# A nanobody against the helical face of a PIN domain

The binder covers a mostly helical surface, where leucines lie among polar and charged side chains beside a phenylalanine-bearing loop. This surface belongs to a PIN domain-containing protein from the Bacteroidota/Chlorobiota group, and the nanobody meets it with CDR2 and CDR3.

Target sequence: MSDNVFIDSNIALYLLDTDAEKSAKALNLIKQHPIISTQVVLEVVNICLKKFKFSKADAYLNARLLMNTCTVRLIDETTLTSAFDVSLRYQLSHWDSLIIAAALQNNCTVLYSEDLQHLQIIENHLTILNPFL

Starting nanobody: QVQLVESGGGLVQAGGSLRLSCAASESIDKFNGVGWFRQAPGPEREFVATIGRLVDYTYYRNSVKGRFTISRDNAKNTVYLQMNNMKPEDTAVYYCAAIDSLRFTDPNQYKYWGQGTQVTVSS

Every structure here is predicted, and every binding outcome is computed from those structures rather than measured. Numbering runs sequentially along each chain, without an antibody scheme. Each step modifies the working design, the best so far, and is compared with it.

## 1. p.Leu102Tyr

In CDR3, Leu102 rests against target Leu15, Leu16, Phe54 and Asn62, and its backbone hydrogen-bonds to Asn62. In a word, the prediction is better, and Tyr102 joins the working design. Tyrosine keeps the same contacts, so its larger ring may simply fill this mostly nonpolar patch more fully.

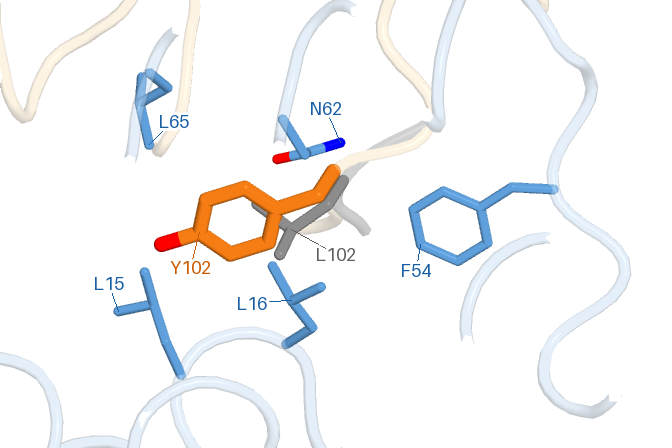
The p.Leu102Tyr site, with the old side chain gray, the new one orange, and target Leu15, Leu16, Phe54, Asn62 and Leu65 blue. Dashes in these pictures mark polar contacts in a single prediction; some don't hold up in repeat predictions, and the text doesn't count them.

## 2. p.Phe104Lys

Phe104 of CDR3 lies against target Leu61, with a backbone hydrogen bond to target Asp58. The substitution seems to hurt predicted binding badly and is dropped. No reliable complex emerges, plausibly because a charged side chain is a poor cover for leucine.

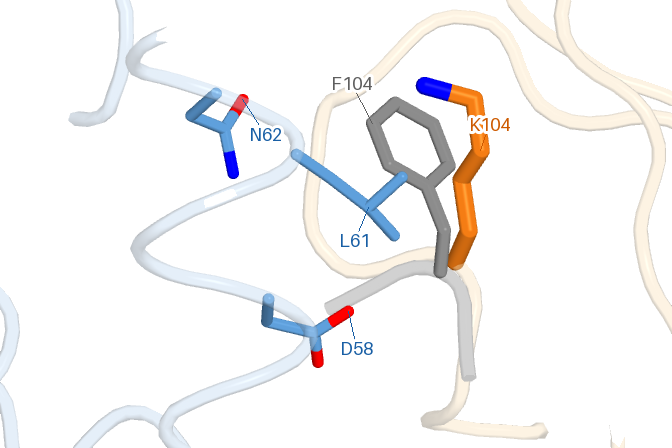
The p.Phe104Lys site with target Asp58, Leu61 and Asn62.

## 3. p.Val55Asp/p.Tyr57Phe/p.Gln109Ala

In CDR2, Val55 grazes target Leu65, Asn68 and Thr69, while Tyr57 contacts target Leu61, Arg64 and Asn68. Gln109 of CDR3 has no consistent partner. Predicted binding afterward is stronger, and all three substitutions are kept.

Phe57 adds contact with target Leu65, Asp55 brushes target His33, Asn68 and Thr69, and Ala109 remains uninvolved. Better nonpolar packing at 57 is plausible, but the credit cannot be assigned.

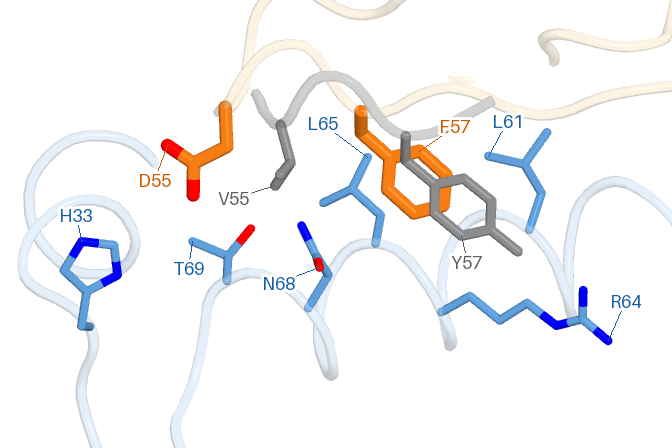
The p.Tyr57Phe and p.Val55Asp sites with target His33, Leu61, Arg64, Leu65, Asn68 and Thr69.

## 4. p.Asp100Gln

Asp100 of CDR3 makes no lasting contact with the target. What this variant does to modelled binding is essentially nothing, and Asp100 stays. Glutamine finds no partner either, which probably explains the indifference.

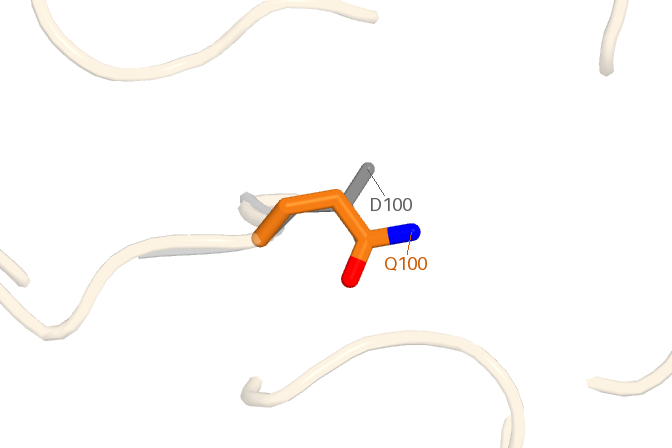
The p.Asp100Gln site, with no target residue near enough to draw.

## 5. p.Phe104Tyr

A hydroxyl is added to binder Phe104, which covers target Leu61 and bonds through its backbone to target Asp58. The one-word prediction is worse, so Phe104 stays. Tyrosine preserves both interactions, but binder Tyr102 loses its packing against target Asn62 and Leu65. Accommodating the hydroxyl may disturb that neighbor.

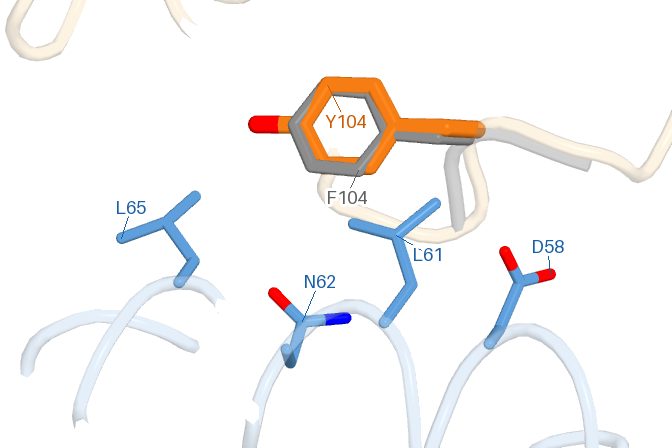
The p.Phe104Tyr site with target Asp58, Leu61, Asn62 and Leu65.

## 6. p.Thr105Val

Thr105 of CDR3 sits against target Asp58, hydrogen-bonding to it through both backbone and side chain. The change appears very damaging to computed binding and is discarded. The model finds no dependable placement. Valine has nearly threonine's shape but lacks its hydroxyl, suggesting that the bond to the carboxylate matters.

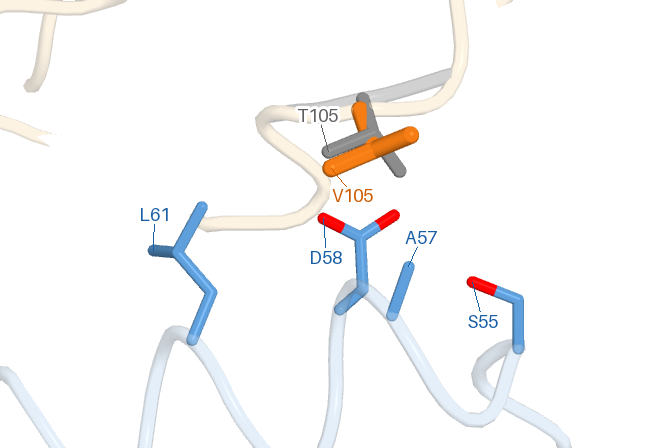
The p.Thr105Val site with target Ser55, Ala57, Asp58 and Leu61.

## 7. p.Phe57Leu/p.Tyr102Arg/p.Phe104Leu

Binder Phe57 spans target Leu61, Arg64, Leu65 and Asn68. Binder Tyr102 now touches target Leu15, Leu16, Asn62 and Leu65, and Phe104 covers target Leu61. Expected binding after these substitutions is much weaker, and none is kept.

Leu57 loses target Leu65 and Asn68. Arg102 gives up target Leu15 and Leu65, though it gains Phe54 and a side-chain hydrogen bond to Asn62. Leu104 retains the old contacts, and binder Tyr59 picks up target Ala57. The gains probably cannot replace the lost aromatic packing.

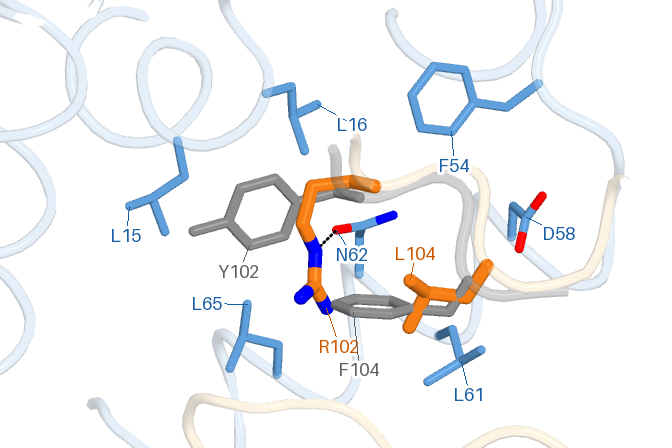
The p.Tyr102Arg and p.Phe104Leu sites with target Leu15, Leu16, Phe54, Asp58, Leu61, Asn62 and Leu65.

## 8. p.Leu54Tyr/p.Asp55Tyr/p.Tyr102Lys

Leu54 of CDR2 contacts target Leu27, Lys31, Leu65 and Thr69. Binder Asp55 skims the rim, and Tyr102 covers the patch around target Leu15. The variant is predicted to reduce binding and is set aside.

Tyr54 keeps only target Leu27 and Lys31, while Tyr55 settles against target Thr69. Lys102 retains just target Leu16 and the backbone bond to Asn62, and binder Phe57 loses target Arg64. Thinner coverage of the leucines is a likely cause, though no substitution is isolated.

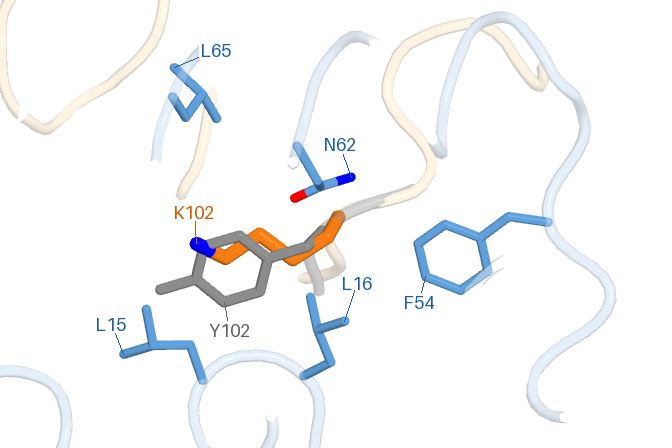
The p.Tyr102Lys site with target Leu15, Leu16, Phe54, Asn62 and Leu65.

## 9. p.Asp55Ser/p.Tyr59Val/p.Arg103Leu

In CDR2, Asp55 lightly touches the rim and Tyr59 leans on target Leu61. Arg103 of CDR3 lies along target Phe54 and hydrogen-bonds to the backbone of target Phe52. In brief, the prediction is far worse, and the working design stands. With no trustworthy complex to inspect, the loss cannot be traced to one substitution.

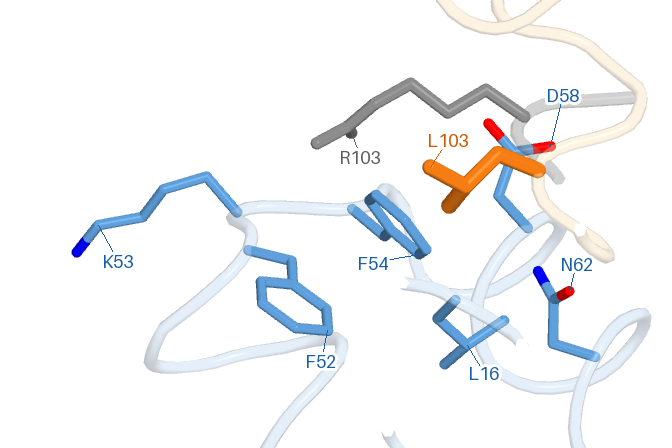
The p.Arg103Leu site with target Leu16, Phe52, Lys53, Phe54, Asp58 and Asn62.

## 10. p.Arg103Phe

Binder Arg103, the partner of target Phe52 and Phe54, now changes alone. This seems to harm predicted binding severely, so arginine stays. No convincing bound arrangement appears. Phenylalanine offers packing but cannot donate a hydrogen bond to the target backbone, which may be the decisive loss.

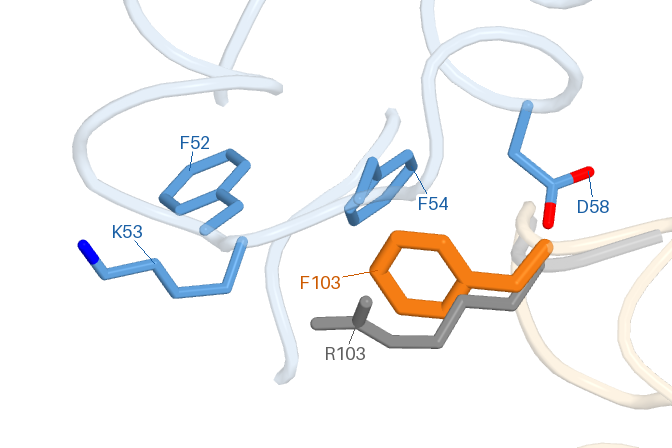
The p.Arg103Phe variant overlaid on the earlier pose, with target Phe52, Lys53, Phe54 and Asp58.

## 11. p.Tyr59Lys

Binder Tyr59 rests its ring on target Leu61. Modelled binding after the substitution is far weaker, and Tyr59 remains. The binder's placement becomes uncertain. A positive charge may be unwelcome beside target Leu61 and Arg64.

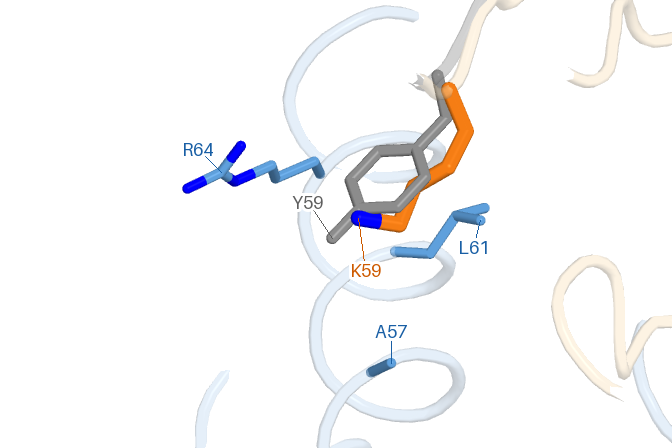
The p.Tyr59Lys variant overlaid on the earlier pose, with target Ala57, Leu61 and Arg64.

## 12. p.Phe57Leu/p.Tyr59Phe/p.Tyr102Gly

Binder Phe57 and Tyr59 share target Leu61, while Tyr102 covers target Leu15, Leu16, Asn62 and Leu65. The variant sharply reduces computed binding and is dropped. No credible complex results. Glycine removes a large side chain and may loosen CDR3, but the CDR2 changes could also contribute.

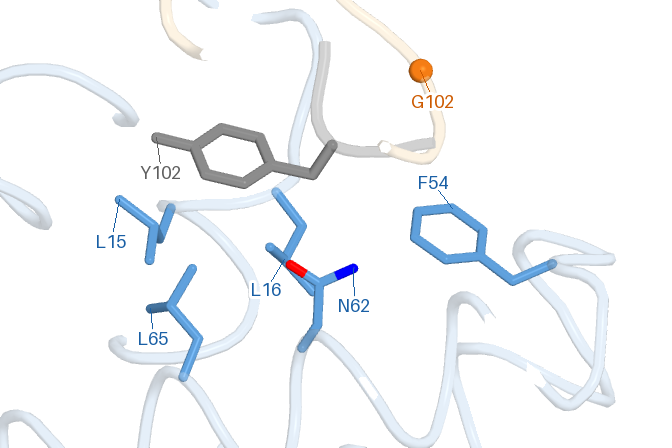
The p.Tyr102Gly site overlaid on the earlier pose, with target Leu15, Leu16, Phe54, Asn62 and Leu65.

## 13. p.Phe104Leu

Binder Phe104, which meets target Asp58 and Leu61, becomes leucine with no accompanying change. Summed up in a word, the prediction is worse, and phenylalanine stays. Leucine keeps both the backbone bond and the packing, so the contacts do not explain the decline. A flat ring may just fit better.

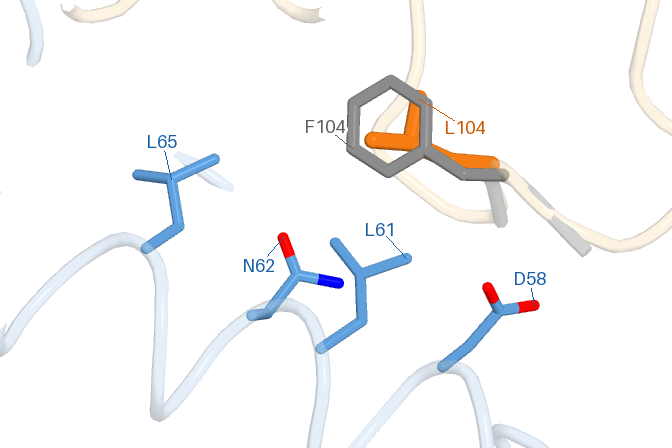
The p.Phe104Leu site with target Asp58, Leu61, Asn62 and Leu65.

## 14. p.Gly52Val

Gly52 of CDR2 has no side chain and no persistent target contact. The substitution seems to help predicted binding greatly and enters the working design. Val52 reaches target Leu65, probably filling a gap with nonpolar surface. Nearby, binder Asp55 gains a hydrogen bond to target Thr69 and binder Leu54 leaves target Lys31, suggesting that the loop resettles.

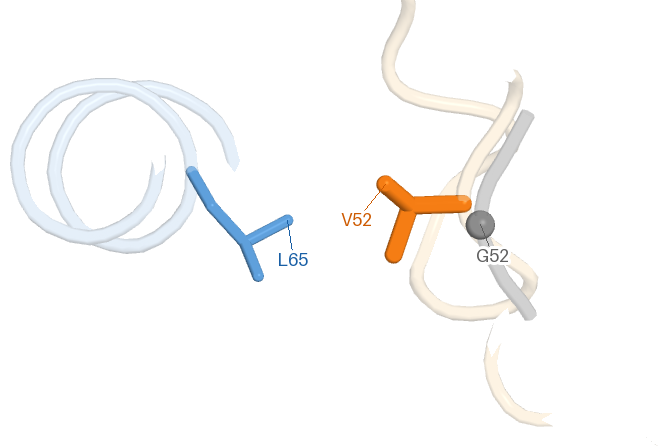
The p.Gly52Val site with target Leu65.

## 15. p.Tyr59Ala

Binder Tyr59 now touches target Leu61 and Arg64. Predicted binding after the substitution is about the same, and Tyr59 is retained. Alanine still reaches Leu61 but loses Arg64. The ring looks dispensable here, so lysine's effect in step 11 may reflect its charge, although that design also lacks Val52.

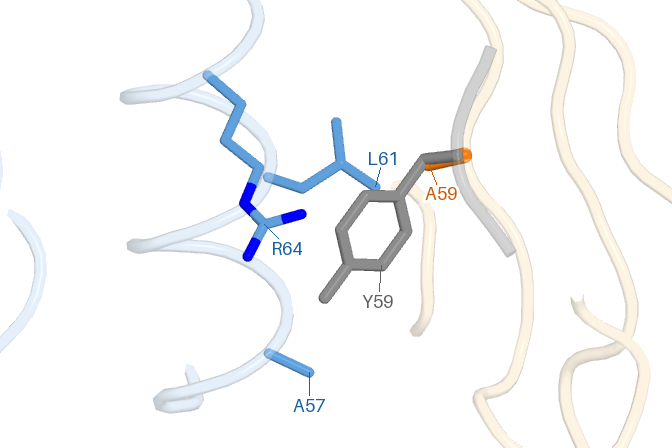
The p.Tyr59Ala site with target Ala57, Leu61 and Arg64.

## What this target wants

The best design comes from step 14 and carries p.Gly52Val/p.Val55Asp/p.Tyr57Phe/p.Leu102Tyr/p.Gln109Ala. Its interface is confidently modelled, and its predicted binding is far better than the starting nanobody's.

Final nanobody: QVQLVESGGGLVQAGGSLRLSCAASESIDKFNGVGWFRQAPGPEREFVATIVRLDDFTYYRNSVKGRFTISRDNAKNTVYLQMNNMKPEDTAVYYCAAIDSYRFTDPNAYKYWGQGTQVTVSS

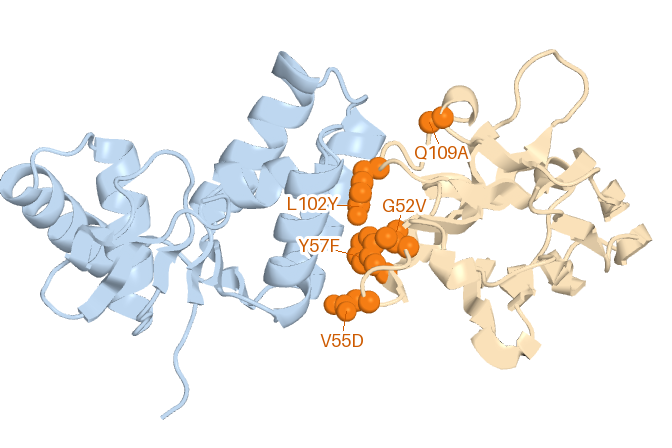
The final complex, with the target pale blue, the binder pale orange and side chains that differ from the start as orange spheres.

The predictions favor nonpolar cover over the target's leucines. In CDR3, that means tyrosine at 102, over target Leu15 and Leu16, and phenylalanine at 104, over target Leu61, where tyrosine, leucine and lysine all fare worse. In CDR2, valine at 52 joins Leu54 and Phe57 around target Leu65, though only the valine's contribution is isolated.

They also favor hydrogen-bond donors beside that core: threonine at 105 for target Asp58, and arginine at 103 for the backbone of target Phe52. Binder position 100 tolerates glutamine, and 59 tolerates alanine with Val52 present. The changes to avoid, by these predictions, are lysine next to target Leu61, loss of the CDR3 rings at 102 and 104, and nonpolar replacements at 103 or 105.